Mutating a nanobody against an FCD domain-containing protein

Target, an FCD domain-containing protein from Stappiaceae: MAGHVLAGLSDEERHALYLRLIQRLLPGLHGELEHRPLNGELLIRHQVLLQRAHDAERRRGIAGHWTFDANRLIGLAQAVEIAGKLASRL

Starting binder, a 122-residue nanobody: QVQLVESGGGVVQAGGSLRLSCAASGSILNIDIMAWYRQAPGNVRRLVAAIRVDTGRINYEDSVRGRFTISRDNAENTVSLQMNSLKPEDTAIYYCNVDGVDLDEEEAVDSWGQGTQVTVSS

In silico complex, binder last:
Amino acid sequence: MAGHVLAGLSDEERHALYLRLIQRLLPGLHGELEHRPLNGELLIRHQVLLQRAHDAERRRGIAGHWTFDANRLIGLAQAVEIAGKLASRL
Amino acid sequence: QVQLVESGGGVVQAGGSLRLSCAASGSILNIDIMAWYRQAPGNVRRLVAAIRVDTGRINYEDSVRGRFTISRDNAENTVSLQMNSLKPEDTAIYYCNVDGVDLDEEEAVDSWGQGTQVTVSS
């Protein structure tokens, strides 16, 4: 699963993967990085917003909503995990 | 707060066309899904068409496939529903819905418009 892949990545690779994920999943957050470095305060904000998006998609899946996107759910879970790992190293 | 402003409803003869529009404003949003629902008298609200913003994937209720077209304008956070070949069975209140995340409030969004009446006379 996503956790196994992340365990094999360097900090640099983890950071790069994170940026690619948020650019796809929550582009507004990626846009903020054009003017601010990704620091602990911003990572806390990212975790909150990524978790909100994850929970909304999870609810669509539980409800059997035909717009449910399993790939998006997986990506959001991965992004939440990476954000936590990045925050722990700051 | 997110506000949805709907327009384009009205009365039309069977076979006619209408275009509904809905614009989201009031907050910086990361929208996941923009959708149109409808509710006929005595019935539950049902999904008509939806577009997933990140992939562009579109889904339609079977009864409208080929007659209705959902589209969006990224620059204005606007979703539209082009309704062609309208039938009396399409008579309903149509609701715009956006589902996503409010980046300013840091909360999930599941917001609805006020509804716009579409009436198709035979």

The target site combines nonpolar residues (L26, L49, A53 and the loop residue W66) with arginines (R45, R52, R60 and R72) and the acidic E57 and D69. All three CDR loops of the binder reach it, and binder framework residue L47 rests on target W66. Numbering is sequential along each chain and follows no antibody scheme; note that both chains have an R52.

All structures and binding effects described here are predicted by computation, and none is measured. Each variant is compared with the parent sequence, meaning the best design so far, and its mutations are discarded unless it becomes the new parent.

1. D54E + L103I. Binder D54 in CDR2 forms a salt bridge with target R72, close to target D69. Binder L103 in CDR3 touches target G28 and L49, and its backbone hydrogen-bonds to target R45. Taken on its own, this pair appears to disfavor predicted binding. The variant has no reliably modelled position on the target, so contacts cannot explain the loss.

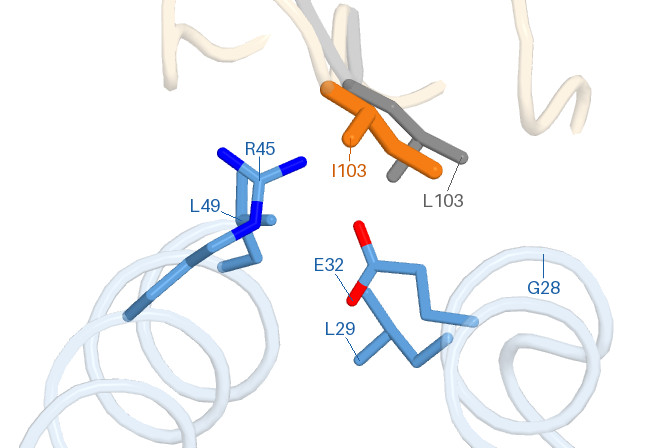
Binder mutation L103I, with the old side chain in gray, the new one in orange, and target G28, L29, R45 and L49 in blue. Throughout, dashed lines are the polar contacts of just the one model drawn; the description keeps to bonds found in a majority of the models.

2. D32E + E106P. Binder D32 in CDR1 pairs with target R60 and R72. Binder E106 in CDR3 pairs with target R45, touches target L49 and hydrogen-bonds through its backbone to target R52. What these mutations do, basically, is reduce predicted binding. No dependable bound structure emerges. Proline removes a charge and restricts the backbone, but either mutation could be responsible.

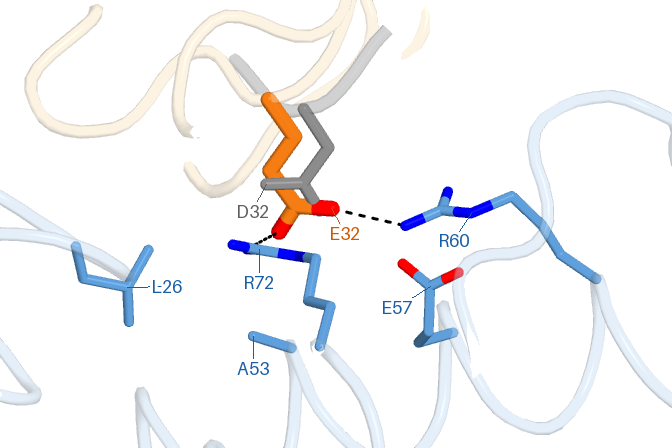
Binder mutation D32E beside target E57, R60 and R72.

3. N30S + D32E. Binder N30 in CDR1 lies against target L26, while binder D32 bridges target R60 and R72 near the like-charged E57. Assuming the binder acquires both mutations, the complex is expected to be less stable. Its geometry is uncertain. D32E is shared with variant 2, which casts suspicion on it without isolating its effect.

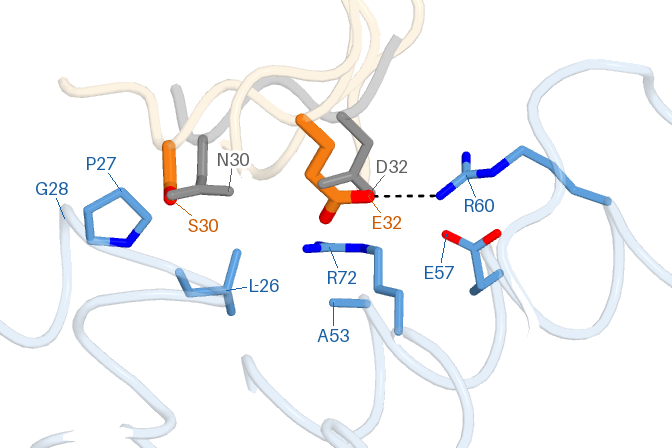
Binder mutations N30S + D32E with target L26, P27, G28, R60 and R72.

4. N30D + V101I. Binder N30 touches target L26, and binder V101 in CDR3 sits on target L49 and A53. This variant's predicted affinity increases greatly, and it becomes the parent sequence. Binder D30 lies along target L26, P27 and G28 and hydrogen-bonds to the backbone of G28 and L29. Binder I101 contacts target L26, R52 and A53, while binder L103 shifts from target L49 to L29. A carboxylate is a good acceptor for backbone NH groups, and isoleucine offers more nonpolar surface than valine, so both mutations may contribute.

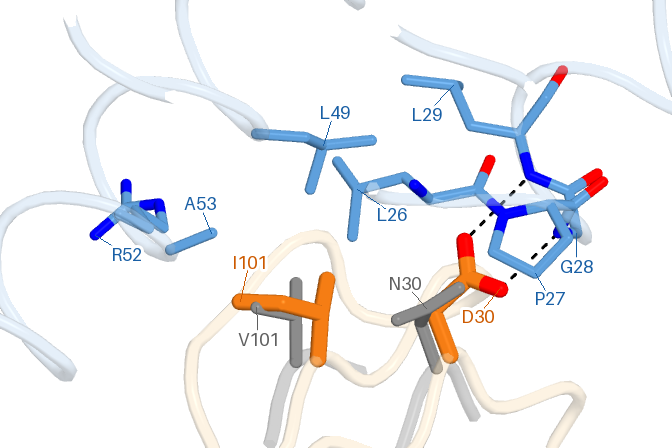
Binder mutations N30D + V101I with target L26 to L29, L49, R52 and A53.

5. D30P + D54Y. Binder D30 bonds to the target backbone at G28 and L29, and binder D54 pairs with target R72. After these mutations, the binder is predicted to hold the target far more loosely than the parent sequence does. It cannot be placed with confidence. Proline cannot supply the side-chain hydrogen bonds, nor tyrosine the salt bridge, and either loss could matter.

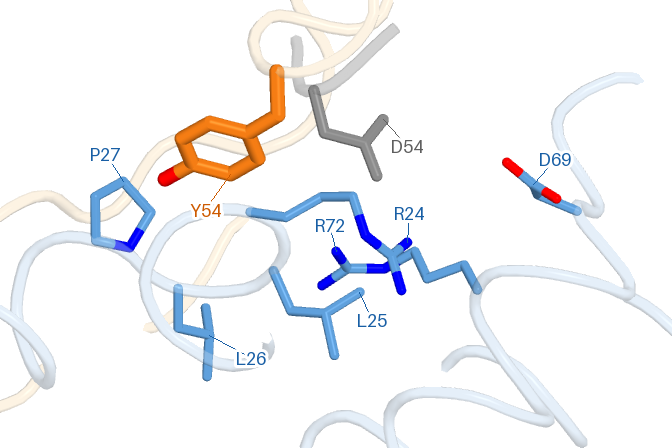
Binder mutation D54Y near target R24, D69 and R72.

6. D32E + E106P, now on the parent carrying D30 and I101. Binder D32 still pairs with target R60 and R72, and binder E106 contacts target R45, L49 and R52. Taken together, the mutations appear to strongly disfavor computed binding. The bound arrangement is again unresolved, and the changes from variant 4 do not seem to compensate for this pair.

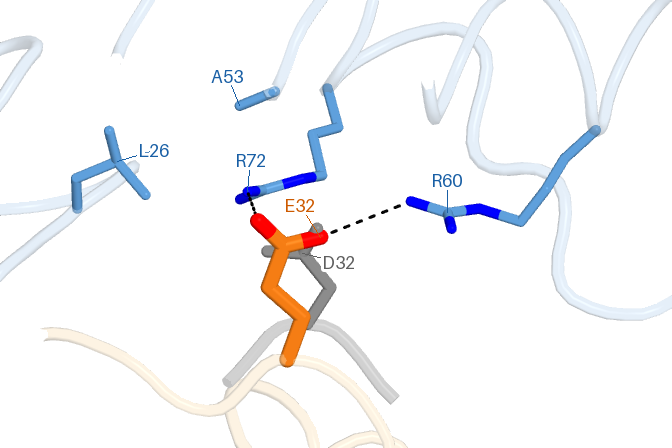
Binder mutation D32E with target L26, A53, R60 and R72.

7. N59D + D99G. Binder N59 in CDR2 rests on target W66, and binder D99 in CDR3 forms a salt bridge with target R60. What this pair does, in essence, is sharply reduce predicted binding. Binder D59 still touches target W66, but G99 makes no lasting contact, and binder I33 also loses touch with target R60. The missing salt bridge is a plausible cause, though a more flexible CDR3 or a new charge beside the tryptophan could add to the cost.

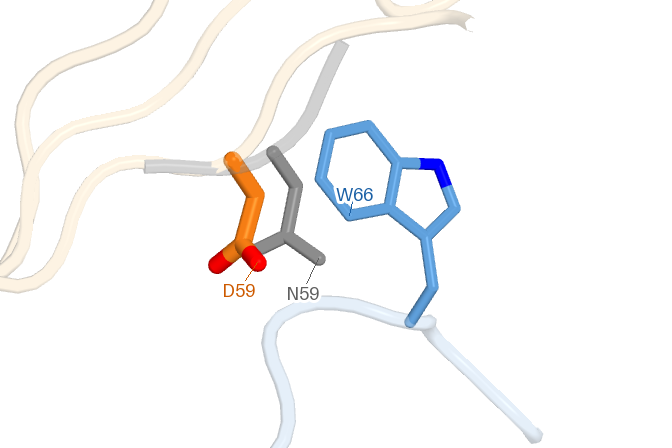
Binder mutation N59D beside target W66.

8. E106M + A108V. Binder E106 pairs with target R45 and lies on target L49, while binder A108 in CDR3 only grazes target R52 and R59. Assuming the binder acquires these mutations, the modelled complex will be much less stable. Binder M106 keeps the backbone hydrogen bond to target R52 and touches target R45, V48 and L49, and binder V108 reaches target R52 and A56. The added nonpolar contact apparently cannot replace the salt bridge to R45, although valine may carry its own penalty.

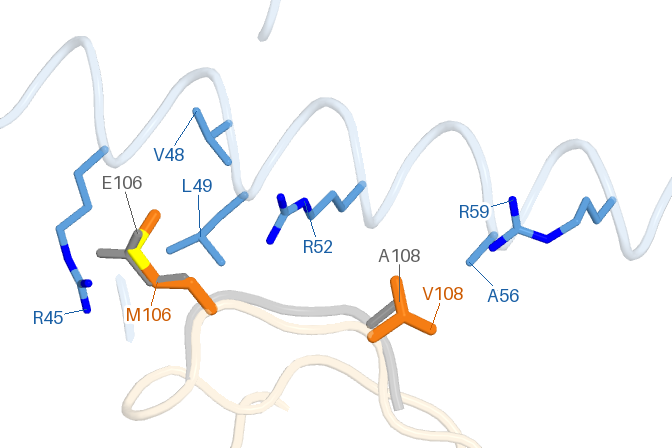
Binder mutations E106M + A108V with target R45, V48, L49, R52 and A56.

9. R52K + D54E. Binder R52 in CDR2 pairs with target E57 and D69 and bonds to the target T67 backbone, but sits near the positive target R60 and R72. Binder D54 pairs with target R72. The variant's computed affinity increases, making it the parent sequence. Binder K52 keeps the links to target E57 and T67, gives up D69 and remains near the arginines. Binder E54 now lies against target R24 and R72 and forms salt bridges with both. Glutamate's extra reach may explain the gain, but lysine's share cannot be separated.

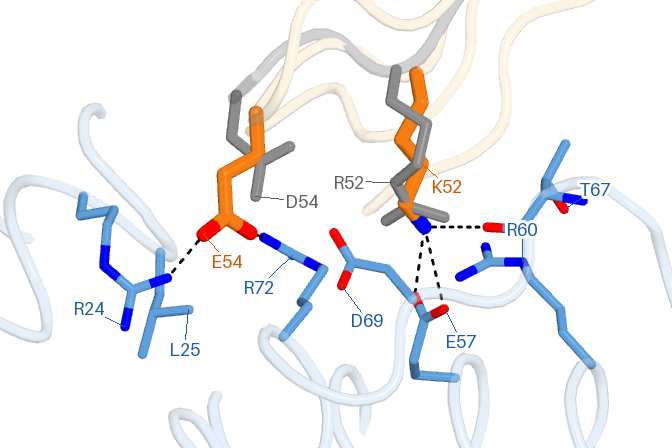
Binder mutations R52K + D54E with target R24, E57, T67, D69 and R72.

10. D30G + E54D. Binder D30 engages target L26 to L29, and binder E54 spans target R24 and R72. After these mutations, the binder is expected to grip the target much more loosely than the parent sequence does. There is no trustworthy structure to inspect. Glycine removes the side chain that bonds to the target backbone, and the shorter aspartate probably falls short of target R24.

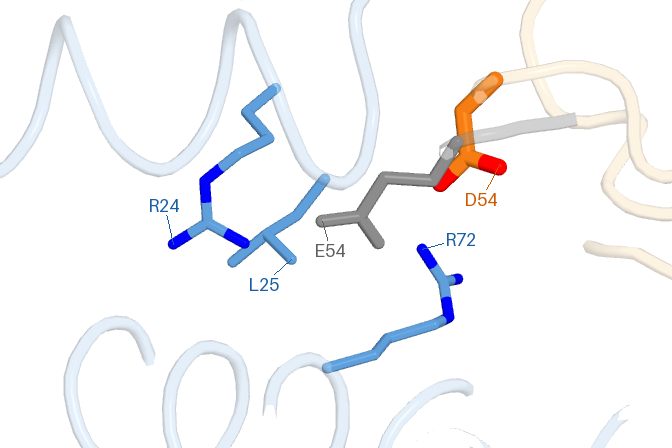
Binder mutation E54D with target R24, L25 and R72.

11. A50F + D99E. Binder A50 in CDR2 touches target W66, and binder D99 pairs with target R60. Taken as a pair, the mutations appear to favor predicted binding, and both pass into the parent sequence. Binder F50 covers target W66 and T67, while binder E99 preserves the salt bridge. Elsewhere, binder I101 gains contact with target L26 and L49, and binder N59 leaves target W66. An aromatic ring likely suits the tryptophan better than a methyl group does, though the longer acid may also help.

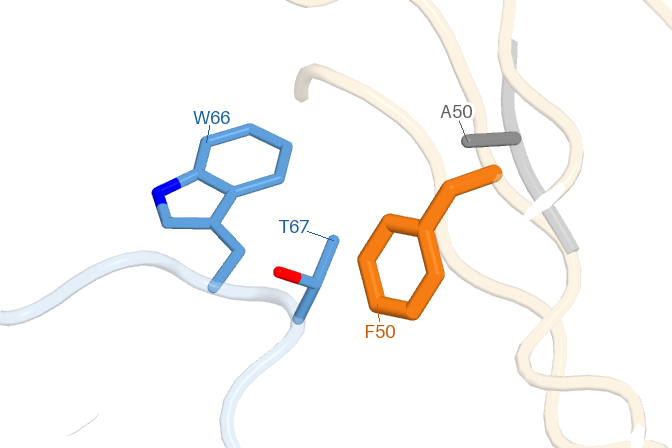
Binder mutation A50F beside target W66 and T67.

12. D30N + A108L. Binder D30 lies along target L26 to G28 and bonds to the backbone of G28 and L29, while binder A108 just brushes target R52. The basic effect is a large reduction in predicted binding. Binder N30 retains only the contact with target L26 and the bond to G28. Binder L108 meets target R52 and A56, and binder E107 pairs with that arginine, but binder I101 loses target R52 and binder L103 loses target L29. The neutral amide may be a poorer anchor than the carboxylate, or the leucine may displace CDR3.

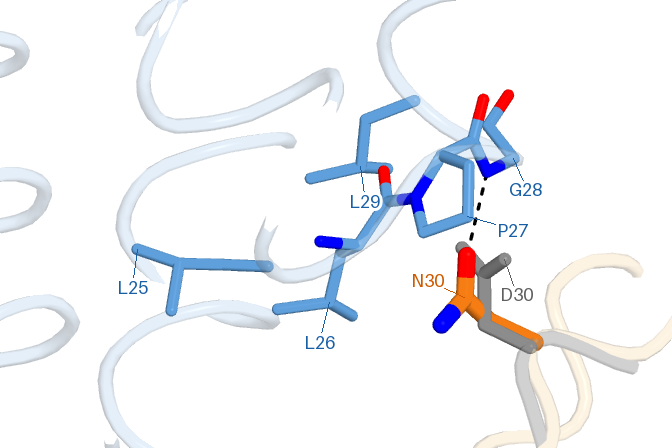
Binder mutation D30N along target L25 to L29.

13. D30I + L103M. Binder D30 hydrogen-bonds to target G28 and L29, the same residues that binder L103 rests against. Should the binder acquire both mutations, the complex is predicted to be far less stable. Its structure is too uncertain to read. Isoleucine's side chain cannot accept hydrogen bonds, a likely liability here, while methionine's effect is unknown.

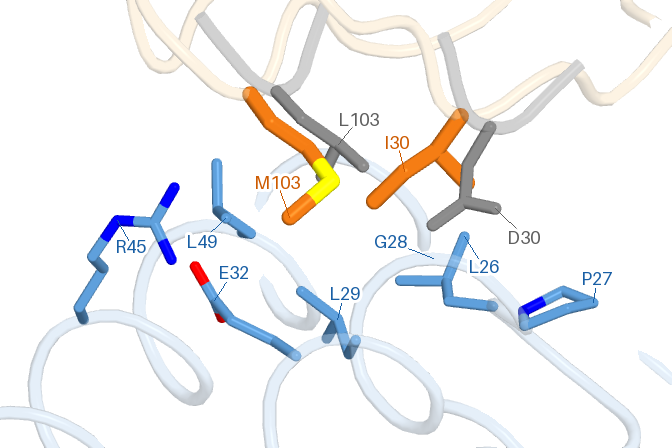
Binder mutations D30I + L103M with target L26 to L29, E32, R45 and L49.

14. D32Q + E54Y. Binder D32 pairs with target R60 and R72, and binder E54 pairs with target R72 and touches R24. This variant's predicted affinity decreases steeply. The model settles on no clear binding mode. Both mutations remove negative charge beside target R72, which plausibly leaves that arginine without a partner on the binder.

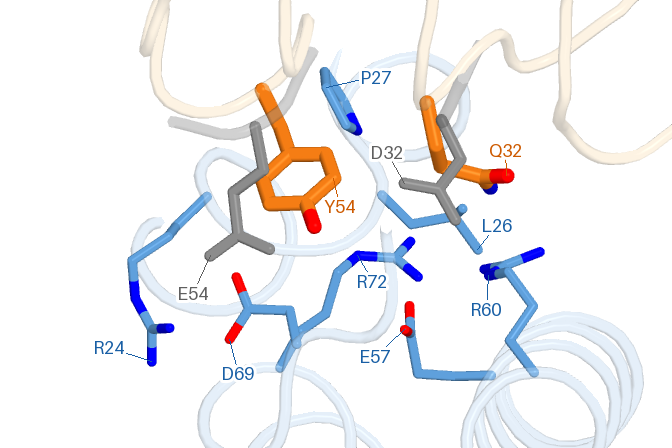
Binder mutations D32Q + E54Y with target R24, E57, R60, D69 and R72.

15. D32E + E99R. Binder D32 and E99 both form salt bridges with target R60, and D32 also engages target R72. After these mutations, the modelled binder holds on far more loosely than the parent sequence does. Binder E32 keeps its salt bridges. Binder R99 touches and hydrogen-bonds to target H65 but puts a positive charge beside target R60. Binder K52 also loses its bond to target T67, and binder E54 no longer packs against target R72. Turning attraction into repulsion at R60 is a likely cause, consistent with variant 7.

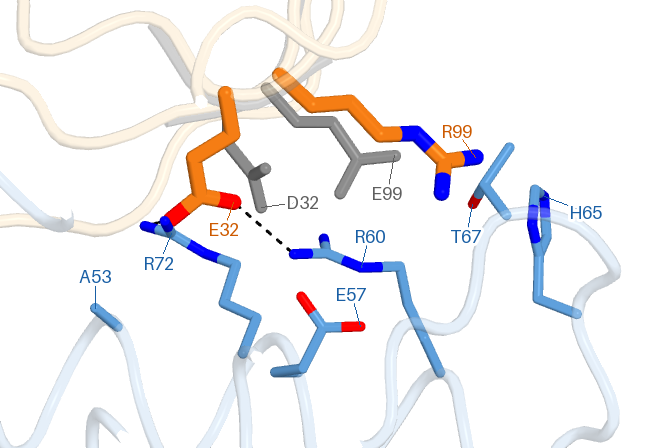
Binder mutations D32E + E99R with target R60, H65, T67 and R72.

16. D32E + F50S. Binder D32 pairs with target R60 and R72, and binder F50 covers target W66 and T67. Taken on its own, this combination appears to disfavor binding in the prediction. Binder S50 touches only target W66, while binder N59 regains that tryptophan and binder L103 regains target L49. Losing the ring may account for the decline. Binder E32 has the same partners as D32, so the contacts do not reveal any cost it may carry.

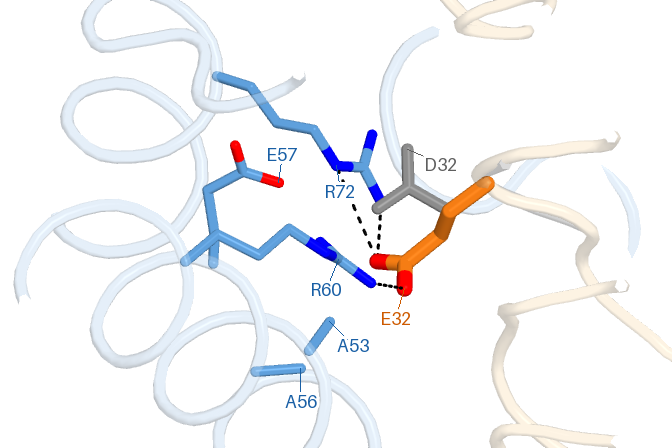
Binder mutation D32E with target A53, A56, E57, R60 and R72.

17. F50Y + I101Y. Binder F50 lies on target W66 and T67, and binder I101 nestles among target L26, L49, R52 and A53. What the tyrosines do, basically, is greatly reduce predicted binding. No reliable placement is found. Tyrosine may be too bulky for the space around position 101, or its hydroxyl may be unwelcome at position 50.

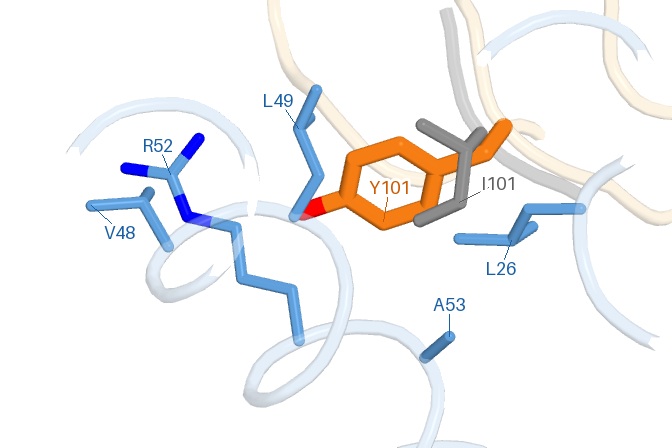
Binder mutation I101Y among target L26, V48, L49, R52 and A53.

The best design overall is variant 11, which carries N30D + A50F + R52K + D54E + D99E + V101I. It is predicted to bind far better than the starting nanobody, and its interface is modelled with confidence.

Final sequence: QVQLVESGGGVVQAGGSLRLSCAASGSILDIDIMAWYRQAPGNVRRLVAFIKVETGRINYEDSVRGRFTISRDNAENTVSLQMNSLKPEDTAIYYCNVEGIDLDEEEAVDSWGQGTQVTVSS

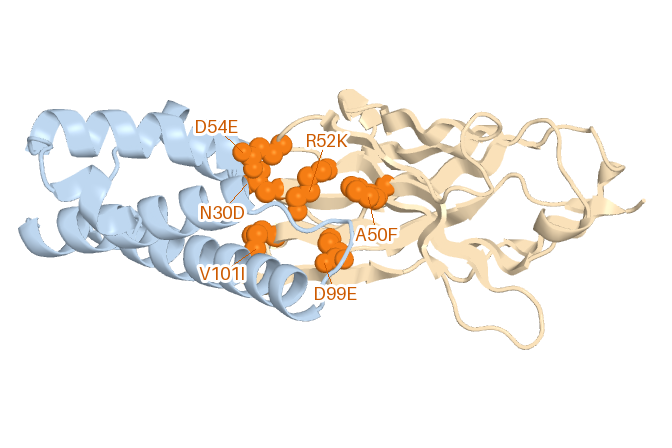
The final complex, with the target in pale blue, the binder in pale orange and the side chains that differ from the start as orange spheres.

The predictions favor a binder that brings well-placed acids to this arginine-rich site, although every mutation comes paired with another and individual roles remain inferences. Aspartate at binder position 30 meets the target backbone at G28 and L29, and aspartate at 32 meets target R60 and R72. Glutamates at binder positions 54, 99 and 106 pair with target R72, R60 and R45, respectively, while lysine at 52 serves target E57 and the T67 backbone. The favored nonpolar side chains are phenylalanine at 50 against target W66 and T67, isoleucine at 101 among target L26, L49 and A53, and leucine at 103 over target G28 and L29.

The predictions weigh against variants that replace binder D30, remove or reverse the negative charges facing the target's arginines, or lengthen D32 to glutamate. They also disfavor the combinations tried with serine or tyrosine at 50, tyrosine at 101, isoleucine or methionine at 103, and larger side chains at 108.